# Recognition of ApaG by a designed minibinder

The target is the Co2+/Mg2+ efflux protein ApaG from an unclassified Roseateles.

Target sequence: MANPQLKCSVLVQVLPEHTDAQQGVHAFSYQITIENIGDITAQVIGRHWHITDAQGTEQTVDGLALVGHQPLLAPGEKFQYSSWAQIATPQGSMHGRLLCVTEAAEVFYTEVPEFMLADSGALH

Starting binder sequence: EEEEEESIEEKIEKLVKQLEKILEAIFEFVPDFTEKVKDKMRKAFAENKKEIKKEMLNGGEDEGFTMKYITIFKKKLLKVVEESGEGSKKNPP

Folding the sequences together gives this model.
Amino acid sequence: MANPQLKCSVLVQVLPEHTDAQQGVHAFSYQITIENIGDITAQVIGRHWHITDAQGTEQTVDGLALVGHQPLLAPGEKFQYSSWAQIATPQGSMHGRLLCVTEAAEVFYTEVPEFMLADSGALH
Amino acid sequence: EEEEEESIEEKIEKLVKQLEKILEAIFEFVPDFTEKVKDKMRKAFAENKKEIKKEMLNGGEDEGFTMKYITIFKKKLLKVVEESGEGSKKNPP
């Protein structure tokens, strides 16, 4: 039996060019690294994001592809991409999952663990 | 000893069912797709199914055939989503 498994890690940075605290606009980039740690080739075909700001306002993003990519990853291969999110508070969080398919056309899901959206210079 | 060999019709049915399961998973994964978008995706699935049958009946299957048609299908679905203007405003500027 094949064992599909992808591992996600995330790095977050504030986007100063898209952040305007006086207008309540706080933008963050997130860089996601996806590694195939399983034993079967798999392709990422969609993503679901759940975004929460510090006031409890929630957003969801559902869609196909990762910024226009649907990476095909053999065992041991990695794919890295960046995207961005905007929230109304200086801090928030994101988590989500990826819709994936193996080379044998079997569907599976990959969790993306919760990560913080924060401007470290604004925290005290 | 010779391994059992699926008939070409059985191979076609298997792949079509797998693609149908992928489509169903997409509908569950993105619940905000409208019926208009879903109908366009169903039409893309039907077109992809016809292409698969044509290629397999003409002996065109080779290594990677399944992944080829999964990839083609997913690209068609992505184009449907892009043309529909589904709610992607949260990520792009």

All structures here are predicted, and every outcome is inferred from them rather than measured.

## The binder's tail and the loop after helix 1

Round 1 makes P93M, which comes out level in the prediction with the starting design, the first baseline. Pro93, at the tip of the binder's tail, has no lasting contact, whereas methionine rests against target Trp84. That contact brings no evident gain, and the baseline stays.

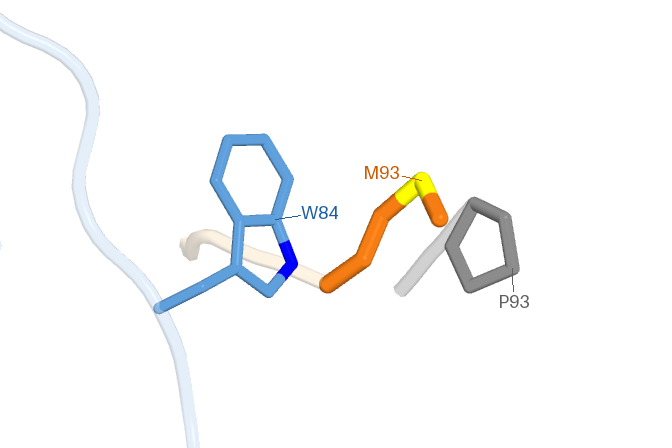
P93M beside target Trp84, with the old side chain in gray, the new one in orange and the target in blue. Here and below, any dashes link polar atoms that lie close in one sampled model; only those that persist from model to model count as bonds in the text.

Round 2 tries V30I+P93N, and predicted stability is essentially unchanged. Binder Val30, just after helix 1, lies against target Asp62 and Gly63, and the larger isoleucine also reaches Leu64. In the tail, Asn93 meets target Val61. The mutations may be neutral or may offset each other, and neither is kept.

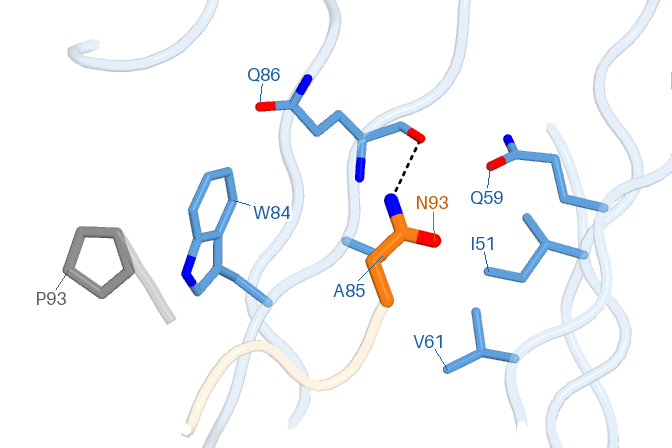
P93N with target Ile51, Gln59, Val61, Trp84, Ala85 and Gln86.

In round 3, P31F comes out behind in the prediction. Binder Pro31 only grazes target Asp62, and phenylalanine does little more than brush Asp62 and His48. The loop probably gives up proline's rigidity without finding a place to bury the aromatic ring.

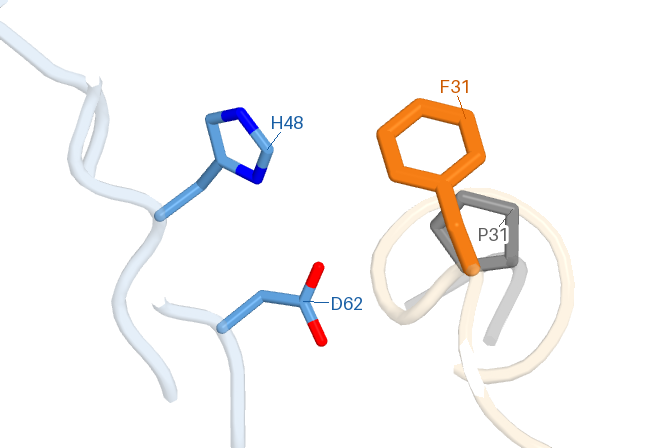
P31F near target His48 and Asp62.

Round 4 introduces G87N, which is predicted to stabilize the complex. Binder Gly87 has no regular partner, but asparagine hydrogen-bonds to the backbone of target Leu64. Binder Lys90 now packs against target Asp62 and bonds to its backbone, while binder Lys74 gains packing with target Gln43. Replacing a flexible glycine with a hydrogen-bonding amide plausibly helps fasten the tail to the target. G87N joins the baseline.

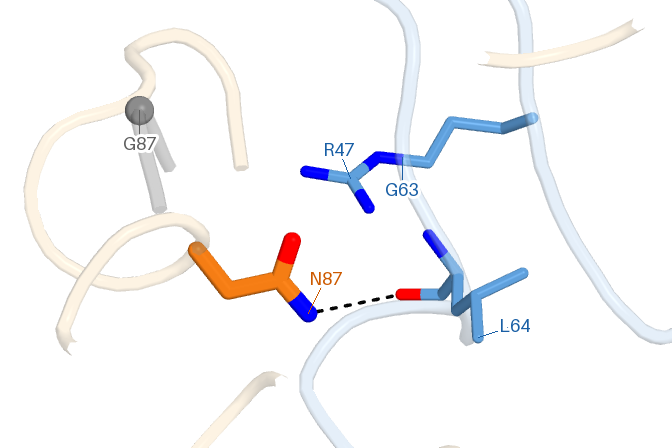
G87N with target Arg47, Gly63 and Leu64.

## The end of helix 1 and the face of helix 3

Round 5 combines F29Y+P93E and falls far behind in the prediction. In the baseline, binder Phe29 nestles among the target's strand residues Gly46, Arg47, His48, Leu98, Leu99 and Tyr109, and binder Pro93 touches target Trp84. The mutant cannot be placed reliably, so its contacts are unknown. An added hydroxyl in a snug site or a charge beside tryptophan could be responsible.

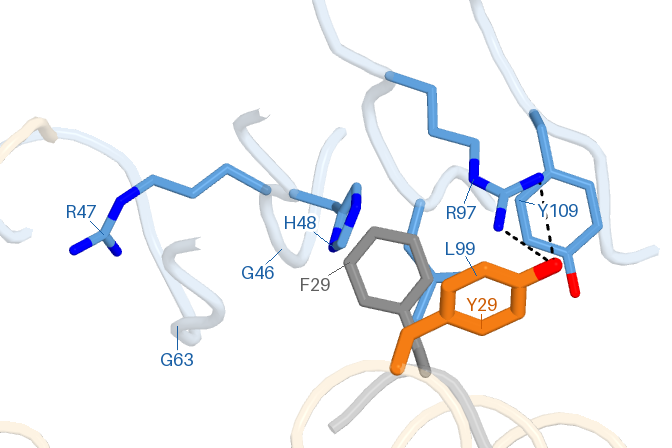
F29Y with target residues including Arg47, His48, Leu99 and Tyr109.

V30L, in round 6, is predicted to destabilize the complex. Leucine keeps valine's contacts with target Asp62 and Gly63 and adds Leu64. However, binder Phe33, Lys74 and Leu78 lose their packing against target Leu64, Gln43 and Gln70, respectively. Isoleucine reaches the same residues in round 2 with no net penalty, so shape may matter more than size, although that round has a second mutation and an earlier baseline.

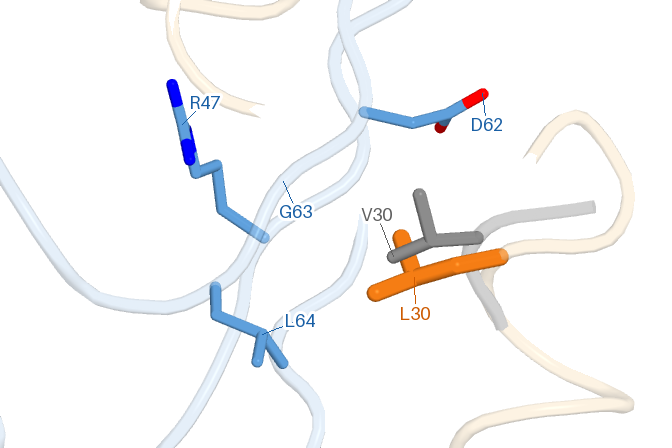
V30L with target Arg47, Asp62, Gly63 and Leu64.

Round 7 tests V30Y+M67A, and the prediction puts it far behind the baseline. Binder Val30 had covered target Asp62 and Gly63, while Met67, on the binder's helix 3, had lain against target Leu72 and Glu103. No dependable arrangement emerges for the mutant. Tyrosine may crowd the first site and alanine may leave the second underfilled, but their effects cannot be separated.

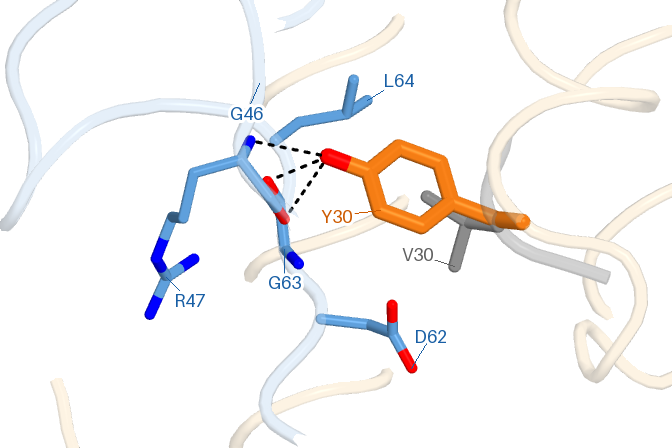
V30Y with target Gly46, Arg47, Asp62, Gly63 and Leu64.

Round 8 makes M67L, which comes out far ahead in the prediction. Leucine touches the same target residues as methionine, Leu72 and Glu103, and the gains appear nearby. Binder Thr66 meets target Ala104, binder Ile70 meets target Val101, and binder Lys74 hydrogen-bonds to the backbone of target Gln70. The branched, less flexible side chain may seat helix 3 better as a whole. M67L is carried forward alongside G87N.

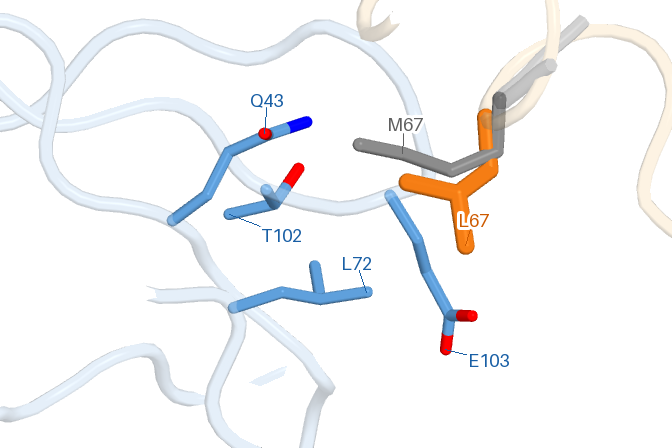
M67L with target Gln43, Leu72, Thr102 and Glu103.

In round 9, F29V+L78Q is predicted to destabilize the complex severely. Valine retains target Arg47, Leu99 and Tyr109 and forms a backbone hydrogen bond to His48, but it lacks the ring's packing against Gly46, His48, Arg97 and Leu98. Binder Leu78 had covered target Leu64, Ala65 and Gln70, whereas glutamine holds on to none of them. Both mutations remove hydrophobic surface from the interface, and either could account for the loss.

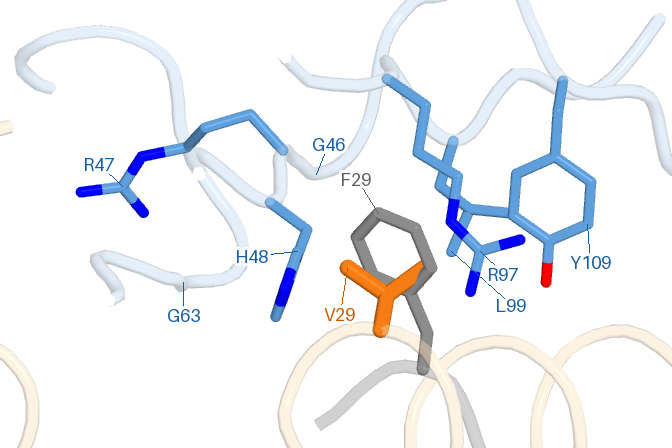
F29V with target residues including Gly46, Arg47, His48, Leu99 and Tyr109.

Round 10 pairs L67Y+N87F and lands far behind in the prediction. Tyrosine stays against target Leu72 and Glu103, adding a hydrogen bond between its own backbone and that of Glu103. Binder Phe87, with no polar side-chain group, loses the bond to target Leu64 and finds no replacement, and binder Pro92 leaves target Ile51 and Ala85. A loosened tail would agree with round 4, though tyrosine's bulk may also contribute.

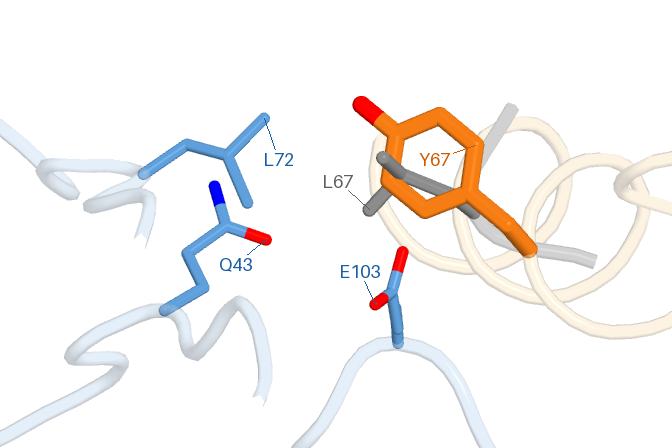
L67Y with target Gln43, Leu72 and Glu103.

## Along helix 3 and its edges

For L77I+L78Q, in round 11, a large destabilization is predicted. Binder position 77 only skims target Leu64 with either side chain. Binder Gln78 gives up leucine's packing against target Leu64, Ala65 and Gln70 for a faint touch on the latter two, and binder Lys74 also loses hold of Gln70. Both pairs containing L78Q fare badly, which suggests that this patch prefers a nonpolar partner, although the mutation is never tested alone.

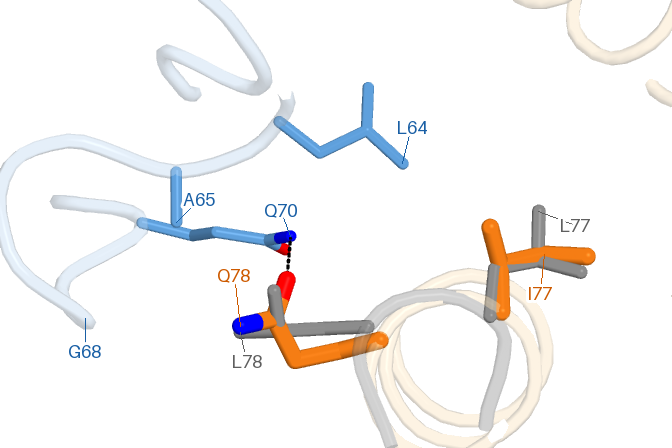
L77I+L78Q with target Leu64, Ala65, Gly68 and Gln70.

Round 12 makes T71A, which trails the baseline by a wide margin in the prediction. Binder Thr71 has only a glancing contact with target Gln43 and alanine has no persistent one, so the direct contacts do not explain so large an effect. Elsewhere, binder Ile22, Thr66 and Leu67 lose target Ala105, Ala104 and Leu72, respectively. Threonine may help position the helices indirectly.

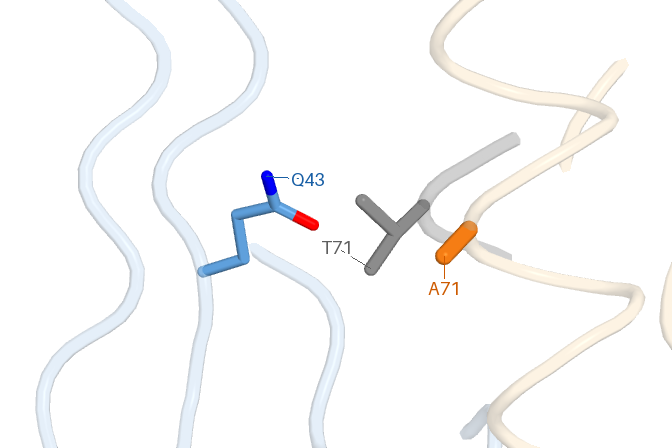
T71A near target Gln43.

Round 13 brings L67K+T71R, predicted to destabilize the complex. Binder Lys67 forms a salt bridge with target Glu103 but gives up leucine's contact with Leu72. Binder Arg71 loses threonine's light touch on target Gln43, and binder Ile22, Thr66 and Ile70 each shed some packing. A salt bridge must compete with water, and here it apparently does not repay the pair's combined losses.

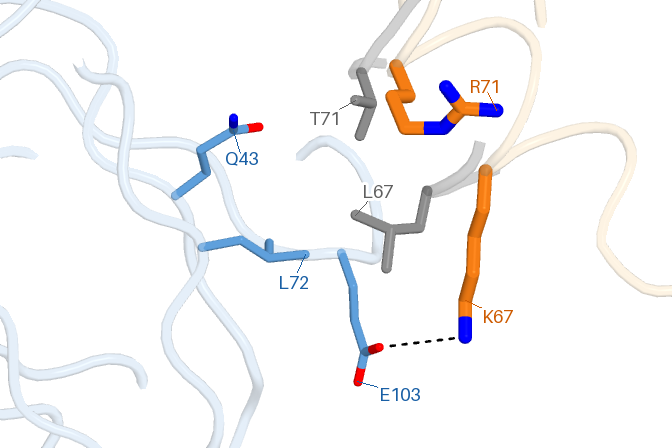
L67K+T71R with target Gln43, Leu72 and Glu103.

With L77K+V81T, round 14 comes out far behind in the prediction. Binder Val81 had rested on target Leu64, with binder Leu77 at the fringe of that contact. Neither replacement engages the target consistently, the binder shifts, and its Lys74 loses the hydrogen bond to target Gln43. Adding a charge and a hydroxyl probably disrupts the hydrophobic cluster around target Leu64, or the binder's own core.

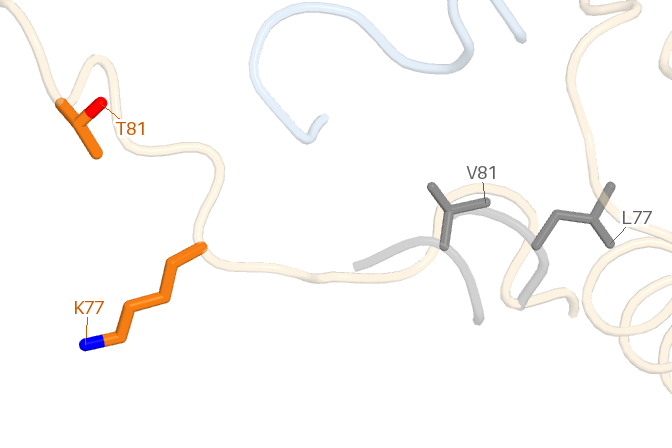
L77K+V81T, with no target residue near enough to be drawn.

## The loops and the polar contacts

In round 15, P92R is predicted to destabilize the complex. Binder Pro92 sits in a largely hydrophobic site formed by target Tyr30, Trp49, Ile51, Val61, Ala85 and Met94. Arginine abandons that site and merely brushes target Arg47, Ser83 and Trp84. A compact nonpolar ring seems to suit these surroundings better than a long, charged chain.

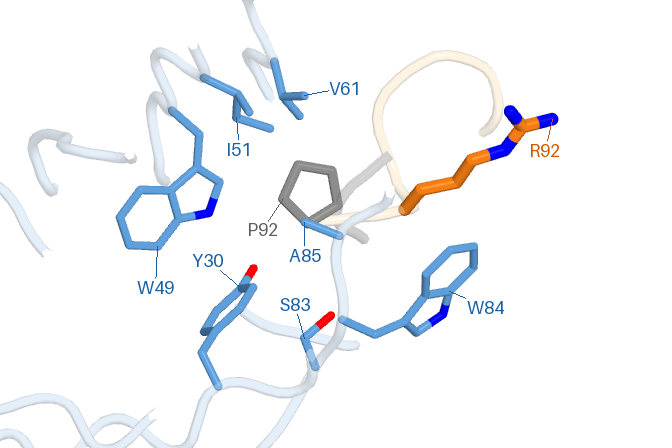
P92R with target residues including Tyr30, Trp49, Ile51, Val61 and Trp84.

Round 16 tries F33Y, which roughly ties with the baseline in the prediction. Binder Phe33 leans on target Leu64, whereas tyrosine only grazes Gly63 and Leu64. Binder Thr71 gains a hydrogen bond to target Gln43 as binder Ile22 loses target Ala105. These changes may balance, and phenylalanine is retained.

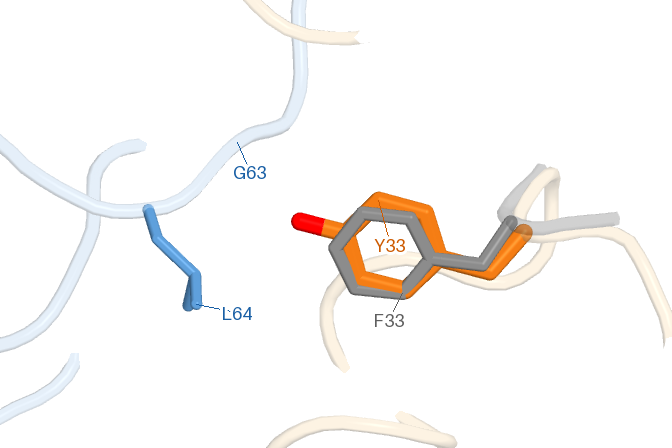
F33Y near target Gly63 and Leu64.

Round 17 makes K74N+S88P and comes out ahead in the prediction. The shorter Asn74 preserves lysine's hydrogen bond to target Gln43 and its packing against Ile45, but no longer reaches Gln70. Binder Ser88 had no settled contact, while proline lies against target Val61 and hydrogen-bonds through its backbone to target Arg47. Neighboring binder Asn87 also gains a bond to Arg47 and packing against target Leu64. The contacts suggest a better organized tail, but neither mutation is tested alone. Both are kept.

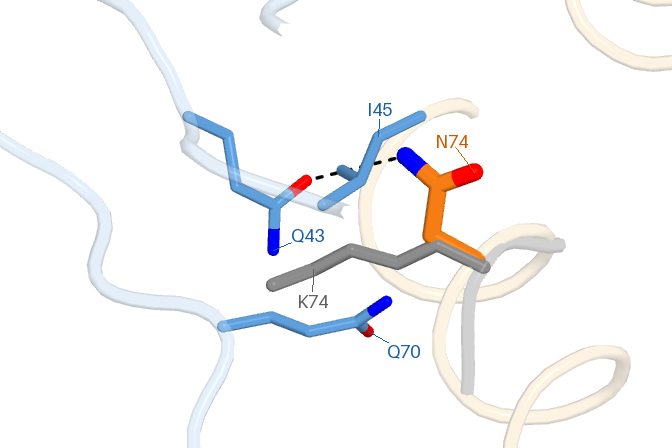
K74N with target Gln43, Ile45 and Gln70.

## The interface as a whole

The best design carries M67L+K74N+G87N+S88P. It comes out far ahead of the start in the prediction, with a confidently modelled interface.

Final binder sequence: EEEEEESIEEKIEKLVKQLEKILEAIFEFVPDFTEKVKDKMRKAFAENKKEIKKEMLNGGEDEGFTLKYITIFNKKLLKVVEESGENPKKNPP

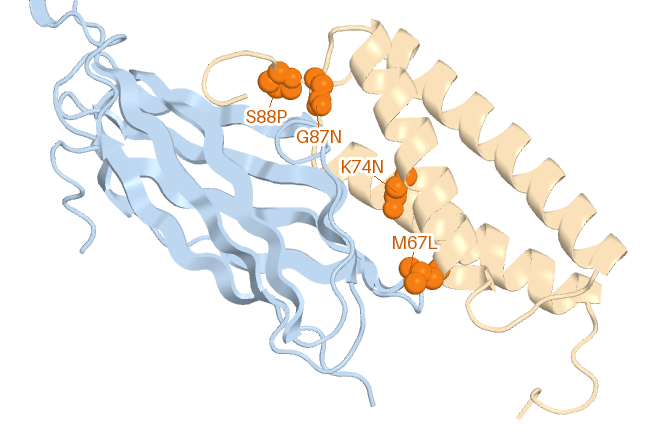
The final complex, with the target in pale blue, the binder in pale orange and the side chains that differ from the start as orange spheres.

The predictions favor a binder that covers several patches of ApaG with well-fitted nonpolar side chains. On helix 1, they point to an aromatic Phe29 among target Arg47, His48, Leu99 and Tyr109, followed by a compact Val30. On helix 3, they favor leucine over methionine at 67, against target Leu72 and Glu103, and threonine over alanine at 71. Hydrophobic Leu78 and Val81 appear to suit target Leu64, although the evidence for these, as for Phe29, comes from paired mutations.

The favored polar contacts are a hydrogen bond from binder position 74 to target Gln43 and one from binder Asn87 to the backbone of target Leu64. The tail also does well with Pro88, introduced together with Asn74, and with Pro92 in the site lined by target Tyr30, Trp49, Ile51 and Val61.

The predictions disfavor designs that put polar or charged groups into these nonpolar sites, shrink or hydroxylate binder Phe29, or place leucine or tyrosine at binder position 30 or phenylalanine at 31. An added contact is not enough on its own, particularly when packing is lost elsewhere along the interface.